The starting design is an 84-residue helical minibinder that rests its second and third helices against a D-serine dehydratase-like domain-containing protein from Leifsonia. Every complex here is a model, and every binding outcome is a prediction drawn from those models, not a measurement.

Target sequence: MTLTRIIPTLRCSIPEPLDATRWPAHTHPTTTDVVIAGVSLVRLADWCTTPCVHTDDDAAAVVTAVTNVTRHPGGGLDVELDADLRTIAAETSQARLIGRASPAPLCAVHAGPRLMDLPADLHPGDLVALPAHGPVTLGQVDPHRHASSGAATAEPAGHCGR

Starting binder sequence: LNIAAMDLDELGRLGEEFLRMARERKARMHESSEREEARISFIFAILTNYFAVYEKARRSSGGDADAAMAKLKKIARVLNRRLN

Predicted complex (target, then binder):
């Protein structure tokens, strides 16, 4: 239980805490961002577009944009994301809004089978950051990857040693 | 540097050159400096995404390949500013 969960409007002044053991080394929150060893995830998303990834040996962060928001029949929100999280070990309990500070209370946010606690005022264009276990490639989170690409089962080793 | 005119093979080689430059900068970093460590880490984060988009461009055709190429060139311009 944290002060920003009790008084959500404080999120505009005090960074909501994160569990650093679930993120890559040297991760720090700000009121609007997550910074990993000096890498601003908001700036990474701006320069590389979403989805984008920051990967360490043991952990990764994925930045995704909300592309659609509707009401969930059971309360909270249904969202669509521009990243596919199904094949990665995403820590959805650690998902957080970046790019802006929201004063809204957290609510249940459904992205397919994934459940997150995110501000109730989410809208299309909002950025969401979340950690995952192990290295993550951008191809793993691409929502438009082909099943018919079966002949290319291994990508060439290469340009970045990954 | 005329990134706009590059084809995919040239952009692949450019990515390799950026990686080499980033590794050299990291190797020359003698004393711990939080600011310089952060700059180098950011360059590698951008490069990770560059090579991922490069692989998408290589696998794609038509409009999907054109979109991936445009994204790749945007990222290459960022890398060029950071490394040069």
């Amino acid at each position: 239980m944290t002060l920003t969960r009790i008084i959500p409007t404080l999120r505009c002044s005090i960074p909501e805490p994160l569990d650093a053991t679930r993120w890559p080394a040297h991760t720090h929150p700000t009121t609007t961002d997550v910074v990993i060893a000096g890498v601003s995830l908001v700036r990474l998303a701006d320069w590389c577009t979403t989805p984008c990834v920051h990967t360490d040996d043991d952990a990764a962060a994925v930045v995704t944009a909300v592309t659609n928001v509707t009401r969930h029949p059971g309360g909270g929100l249904d969202v669509e994301l521009d990243a596919d999280l199904r094949t990665i070990a995403a820590e959805t309990s650690q998902a957080r809004l970046i790019g802006r500070a929201s004063p809204a209370p957290l609510c249940a946010v459904h992205a397919g089978p994934r459940l997150m606690d995110l501000p109730a005022d989410l809208h299309p264009g909002d950025l969401v950051a979340l950690p995952a276990h192990g290295p993550v490639t951008l191809g793993q989170v691409d929502p438009h990857r082909h099943a018919s690409s079966g002949a290319a089962t291994a990508e060439p080793a290469g340009h970045c040693g990954r | 540097l005329n990134i706009a005119a590059m084809d995919l093979d040239e952009l692949g080689r450019l990515g390799e050159e950026f990686l080499r430059m980033a590794r050299e900068r990291k190797a020359r970093m003698h004393e711990s400096s939080e600011r310089e460590e952060a700059r180098i880490s950011f360059i590698f984060a951008i490069l990770t995404n560059y090579f991922a988009v490069y692989e998408k461009a290589r696998r794609s055709s038509g409009g999907d390949a054109d979109a991936a190429m445009a994204k790749l060139k945007k990222i290459a311009r960022v890398l060029n500013r950071r490394l040069n």

Along the binder's second helix, Phe42, Ile46 and Asn49 cover the target's stretch from Val39 to Val53, while binder Lys56 forms a salt bridge with target Asp142. From the third helix, Lys71, Lys74, Ile75, Val78 and Arg82 line up against target residues Asp46 to Thr49.

What happens with tyrosine in place of Phe51 and arginine in place of Lys71? Phe51 has no lasting target contact, and Lys71 hydrogen-bonds to target Thr49. Predicted binding is greatly improved, and this variant becomes the current lead. Tyr51 lies against target His159, while Arg71 keeps a bond to Thr49 and engages the target backbone at Cys48, Thr49 and Pro51. Arginine's broad array of hydrogen-bond donors probably suits this stretch, though this comparison cannot separate the two mutations.

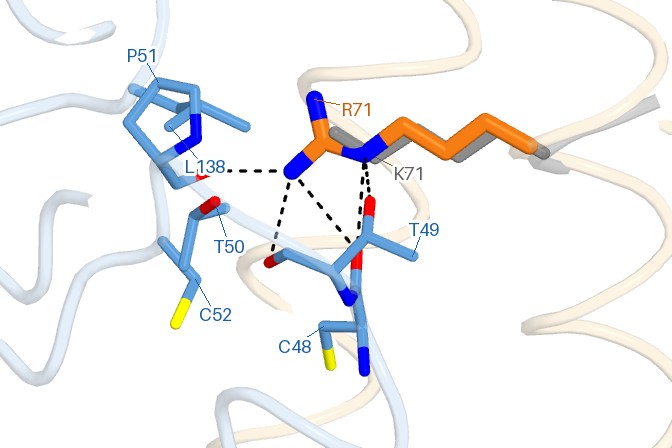
Arginine (orange) in place of Lys71 (gray), with target residues including Cys48, Thr49 and Pro51 in blue. Dashes in these pictures mark polar contacts in a single prediction; the description keeps to bonds found in a majority of the models.

How does glutamine fare in place of Lys56, the salt-bridge partner of target Asp142? It ranks far worse, so lysine stays. Gln56 hydrogen-bonds to Asp142, but the binder shifts on the target. A neutral amide appears to be a poor substitute for a positive charge beside this carboxylate.

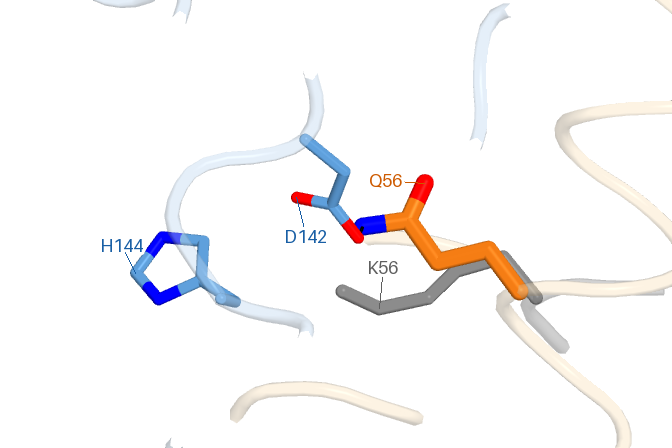
Glutamine in place of Lys56, with target Asp142 and His144.

What about methionine in place of Lys74 and asparagine in place of Arg82? Lys74 bonds to the backbone of target Asp46 and touches Thr49, while Arg82 leans on target Trp47. Computed binding goes down sharply, and neither mutation is kept. The model cannot place this binder reliably, so there are no new contacts to explain the drop.

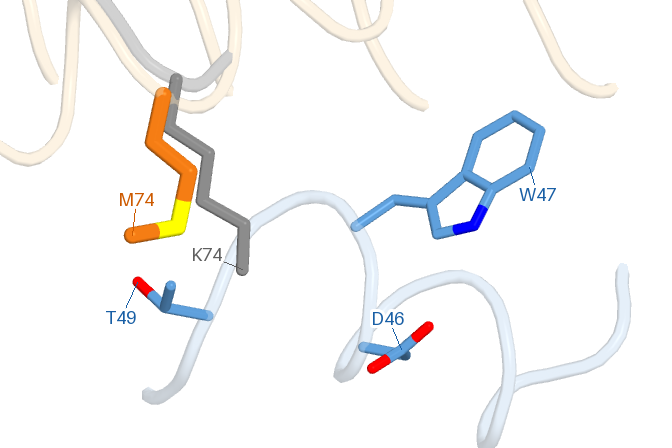
Methionine in place of Lys74, with target Asp46, Trp47 and Thr49.

What follows from tyrosine in place of Lys56 and lysine in place of Arg71? Lys56 pairs with target Asp142, and Arg71 bonds to the target backbone around Thr49. The variant is predicted to bind far worse than the current lead. Its position on the target is uncertain. Disturbing both polar attachments is a plausible cause, but their shares are unknown.

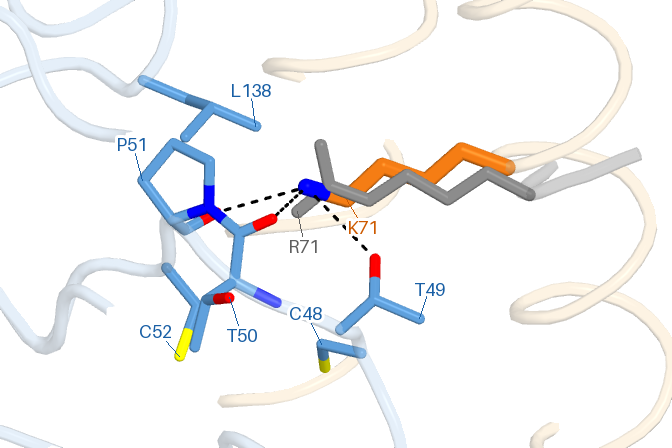
Lysine in place of Arg71, with target Cys48 through Cys52 and Leu138.

How does the binder respond to phenylalanine in place of Leu19 and leucine in place of Lys74? Leu19, in the first helix, touches target Arg162, and Lys74 meets target Asp46 and Thr49. The pair is expected to hurt a great deal and is dropped. Phe19 now contacts target Cys160, Leu74 only grazes Thr49, and binder Arg82 sits near target Arg43. Repulsion between those arginines may contribute, but neither mutation can be singled out.

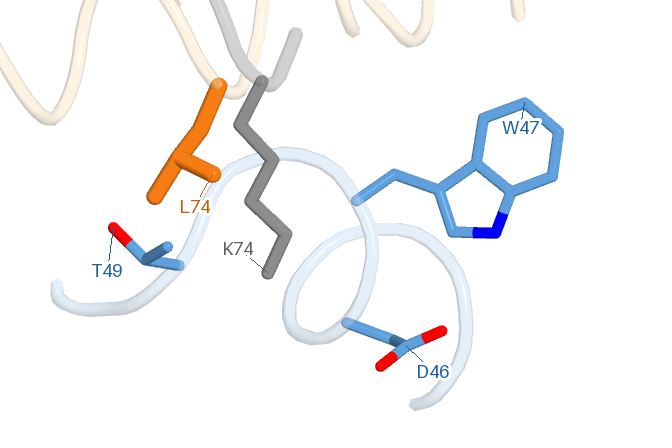
Leucine in place of Lys74, with target Asp46, Trp47 and Thr49.

What does asparagine do in place of Ser41, a second-helix residue that just brushes target Ala37 and Val39? Computed binding goes up, and Asn41 joins the current lead. It forms a hydrogen bond with the backbone of Ala37. The longer side chain probably spans a gap to this loop that serine cannot.

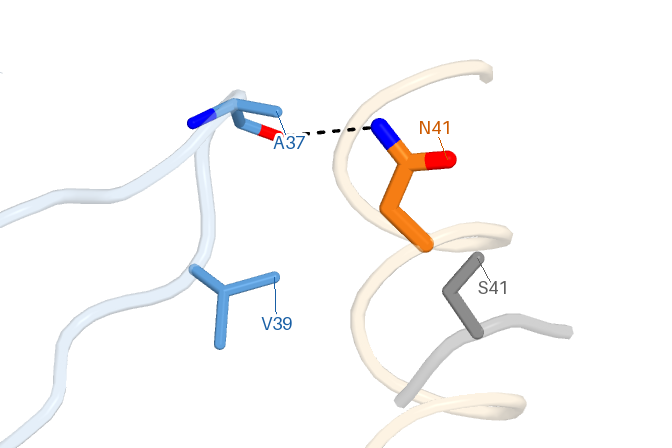
Asparagine in place of Ser41, with target Ala37 and Val39.

Where does a variant with glutamine in place of Lys74 and glutamate in place of Arg82 land? Lys74 contacts target Asp46 and Thr49, and Arg82 contacts target Trp47. It ranks far worse than the current lead. Gln74 makes only glancing contact, without the Asp46 bond, while Glu82 still lies against Trp47. The shift toward negative charge may be unfavorable near the acidic Asp46, though the two effects cannot be untangled.

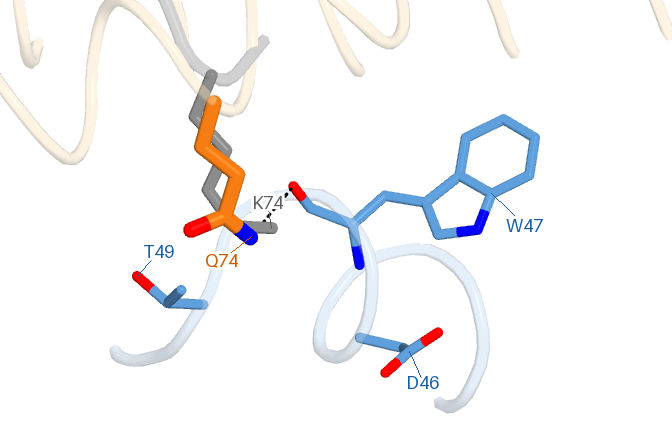
Glutamine in place of Lys74, with target Asp46, Trp47 and Thr49.

What comes of isoleucine in place of Ala45 and lysine in place of Asp64? Ala45, in the second helix, lightly touches target Val39, Leu44 and His54; Asp64, in the third, has no regular target partner. Predicted binding is reduced, and both are set aside. Ile45 presses against Leu44 and His54, Lys64 skims target His144, and binder Ala38 loses contact with target Gly38. The bulkier isoleucine might lift that part of the helix, or the charge reversal might be responsible.

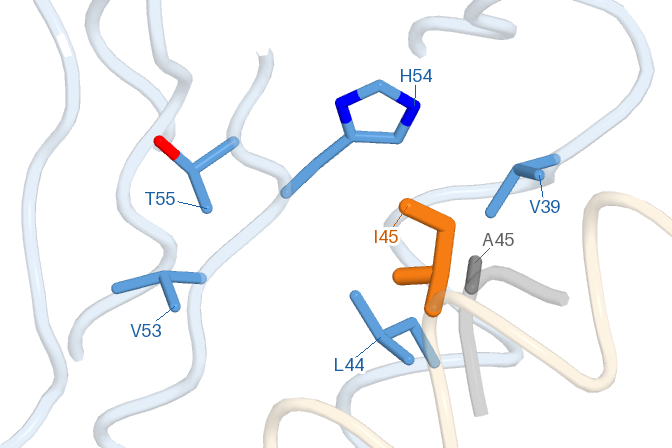
Isoleucine in place of Ala45, with target residues including Val39, Leu44 and His54.

What is the effect of phenylalanine in place of Tyr51 and glutamate in place of Asp64? Neither old residue holds a steady target contact in the current lead. The variant is predicted to bind better, and both mutations carry forward, returning position 51 to its starting residue. Phe51 also lacks a lasting contact, and Glu64 only just reaches target His144. These contacts do little to explain the gain.

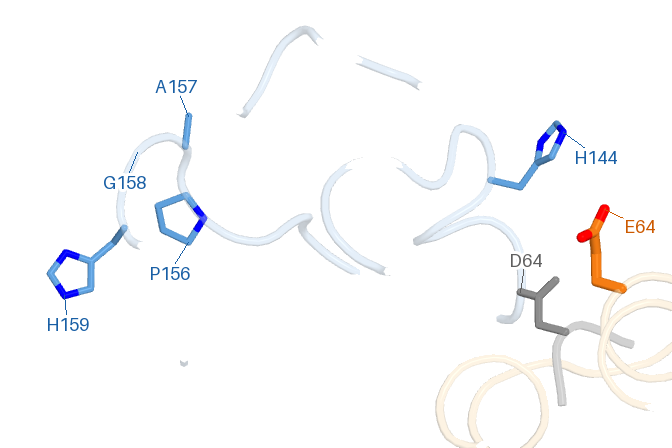
Glutamate in place of Asp64, with target His144 and Pro156 through His159.

How about serine in place of Arg59, a second-helix residue with a backbone hydrogen bond to target Ser148? Predicted binding is essentially unchanged, and the current lead keeps arginine. Ser59 makes no persistent target contact, which suggests that the Ser148 bond contributes little.

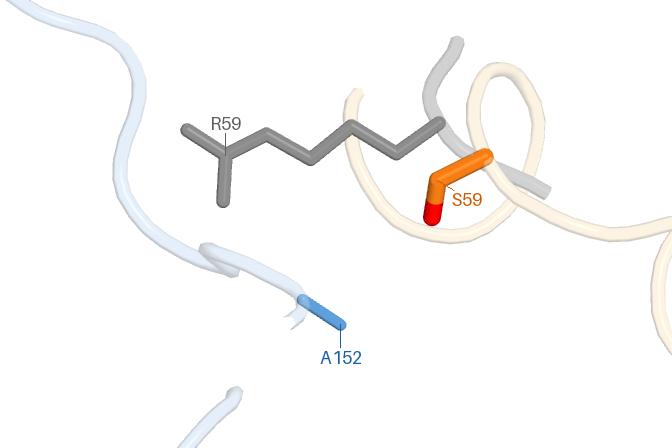
Serine in place of Arg59, with target Ala152.

What happens with glycine in place of Lys74, which bonds to the backbone of target Asp46 and rests on Thr49? The variant ranks about level with the current lead and is not adopted. Gly74 keeps neither contact, so both look dispensable. The earlier losses involving this position therefore more likely reflect the accompanying mutations, or the particular side chains put at 74, than the absence of lysine.

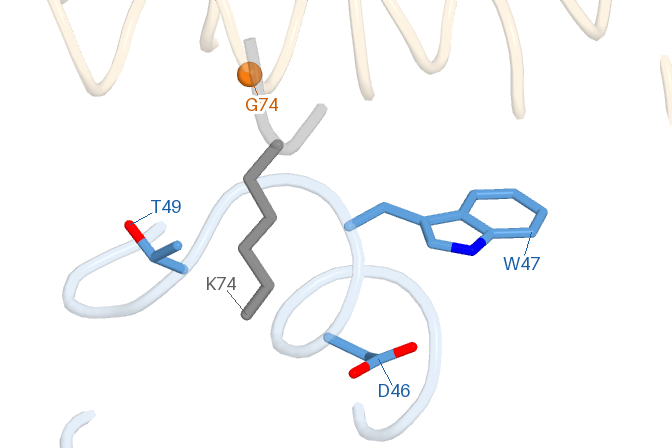
Glycine in place of Lys74, with target Asp46, Trp47 and Thr49.

How do asparagine in place of Arg59 and serine in place of Arg71 fare together? Arg59 has its backbone bond to target Ser148, and Arg71 engages target Cys48, Thr49 and Pro51. Computed binding goes down steeply, leaving the current lead in place. Asn59 grazes target Ser149, and Ser71 scarcely reaches Thr49. Since position 59 tolerates serine, the lost Arg71 bonds are the likelier cause.

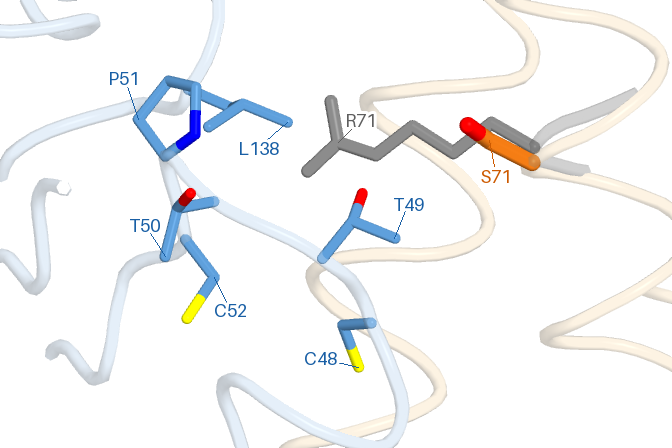
Serine in place of Arg71, with target Cys48 through Cys52 and Leu138.

What does valine do in place of Ile46, which nestles against target Trp47 and Cys48? Computed binding holds about steady, and isoleucine is retained. Val46 touches the same residues, so a smaller branched hydrophobic group seems sufficient. Elsewhere, binder Phe42 leaves target Ser40, binder Lys56 fits less closely against target Asp142, and binder Arg82 nears target Arg43, with no evident net cost.

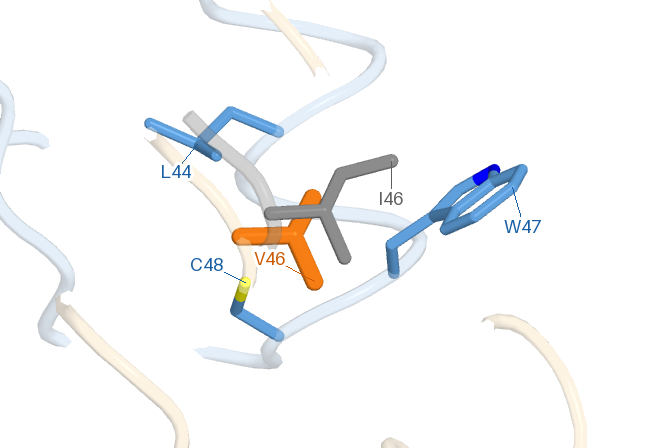
Valine in place of Ile46, with target Leu44, Trp47 and Cys48.

What results from arginine in place of Asn41 and glutamine in place of Asn49? Asn41 bonds to the target backbone at Ala37; Asn49 does so at Val53 while touching Cys48 and Cys52. The combination is expected to hurt and is not kept. Both new residues preserve those contacts, but binder Phe42 loses target Ser40, and a hydrogen bond to target Thr49 passes from binder Arg71 to Lys74. The longer side chains may be nudging their neighbors into a less favorable fit.

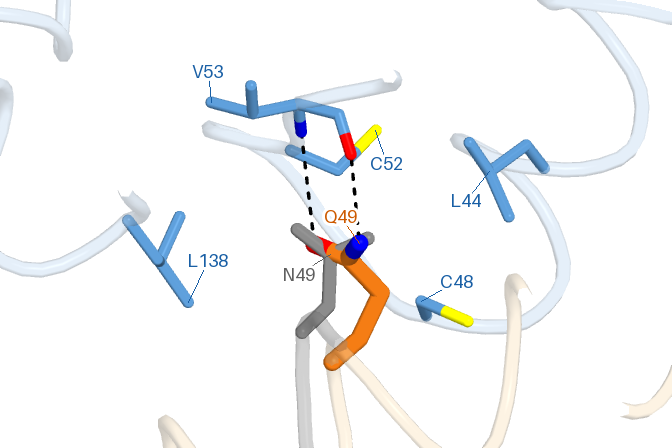
Glutamine in place of Asn49, with target residues including Cys48, Cys52 and Val53.

And arginine in place of Asn41 with serine in place of Phe42? Asn41 bonds to target Ala37, and Phe42 spreads across target Val39, Ser40, Arg43, Leu44 and Trp47. Predicted binding is greatly reduced relative to the current lead. Arg41 maintains the backbone bond, but Ser42 reaches only Trp47. Losing the ring's broad coverage is the likely main cost, although Arg41 may share the blame.

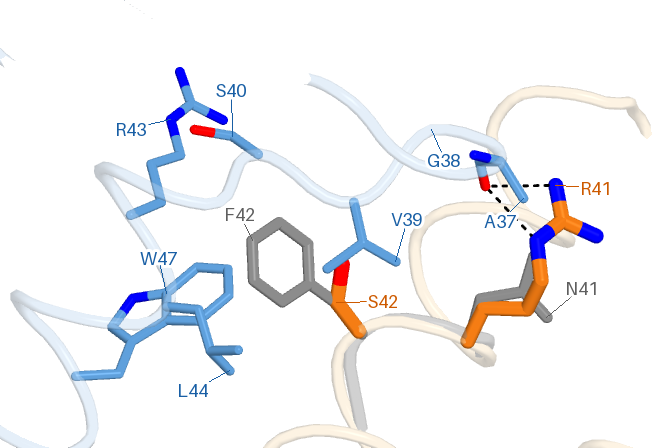
Serine in place of Phe42 and arginine in place of Asn41, with target Ala37 through Ser40, Arg43, Leu44 and Trp47.

How does histidine perform in place of Arg71, which bonds to the target backbone at Cys48, Thr49 and Pro51? It is predicted to bind far worse, so arginine stays. His71 touches Cys48 and Thr49 but bonds only to the Cys48 backbone. Binder Lys74 now bonds to Thr49, and binder Lys56 sits less snugly on target Asp142. The short, mostly neutral ring probably cannot match arginine's reach or its hydrogen bonding.

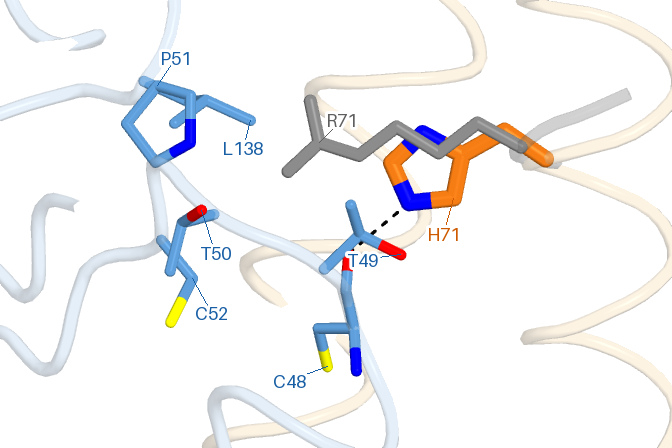
Histidine in place of Arg71, with target Cys48 through Cys52 and Leu138.

What about tryptophan in place of Asn49 and glutamate in place of Lys56? Asn49 meets target Cys48, Cys52 and Val53, while Lys56 pairs with target Asp142 and bonds to the backbone of His144. This variant ranks far worse and is discarded. No dependable model of the complex emerges. Crowding by tryptophan and repulsion between glutamate and Asp142 are both plausible, but remain conjecture.

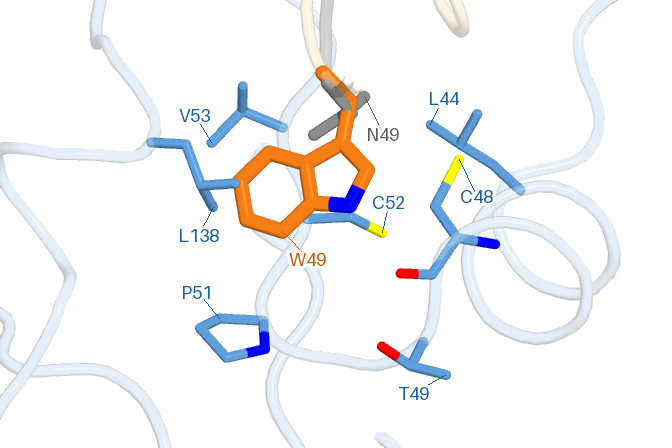
Tryptophan in place of Asn49, laid onto the earlier design's pose, with target residues including Cys48, Cys52 and Val53.

What does lysine alone do in place of Arg71, the partner of target Cys48, Thr49 and Pro51? Computed binding goes down, and arginine is retained. Lys71 bonds to Thr49 but makes none of the backbone bonds. Because both residues are positive, arginine's advantage probably lies in the shape and hydrogen bonding of its guanidinium group.

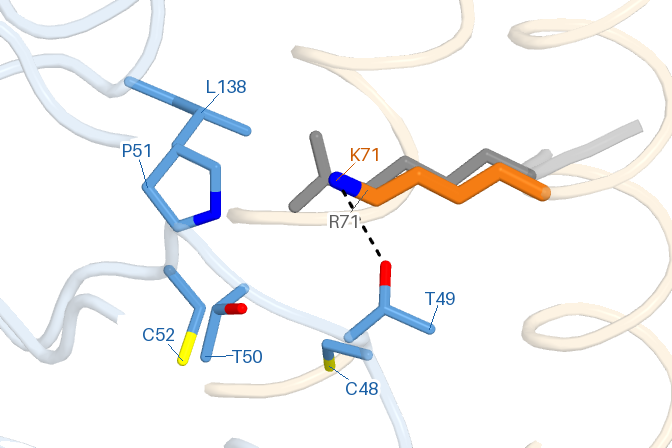
Lysine in place of Arg71, with target Cys48 through Cys52 and Leu138.

The best design of the series carries asparagine in place of Ser41, glutamate in place of Asp64 and arginine in place of Lys71. It is predicted to bind far better than the start, and its interface is modelled with confidence.

Final binder sequence: LNIAAMDLDELGRLGEEFLRMARERKARMHESSEREEARINFIFAILTNYFAVYEKARRSSGGEADAAMARLKKIARVLNRRLN

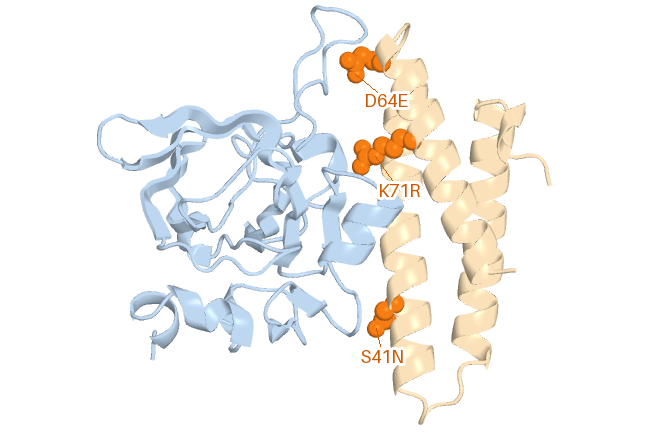
The whole final complex, with the target in pale blue, the binder in pale orange and the side chains that differ from the start as orange spheres.

The predictions favor a binder with two positively charged anchors. Arginine at 71 bonds to the target backbone at Cys48, Thr49 and Pro51, and lysine at 56 pairs with target Asp142. Single mutations support both: lysine at 71 ranks worse, and histidine at 71 or glutamine at 56 far worse.

They also favor hydrophobic cover for the target helix around Trp47, with phenylalanine at binder position 42 and isoleucine or valine at 46. Compact amides suit the nearby target backbone, with Asn41 reaching Ala37 and Asn49 reaching Val53. The case for Phe42 and Asn49 rests on paired mutations, as does that for Ala45, Phe51, Glu64 and Arg82, so their individual worth is less certain. Binder positions 59 and 74 can lose their contacts at little predicted cost, at least with serine and glycine respectively.

The changes to avoid, by these predictions, are shortening the side chain at 71 and removing the positive charge at 56. Combinations that shrink Phe42, add bulk at 45 or 49, or replace Lys74 along with Leu19 or Arg82 are also expected to hurt.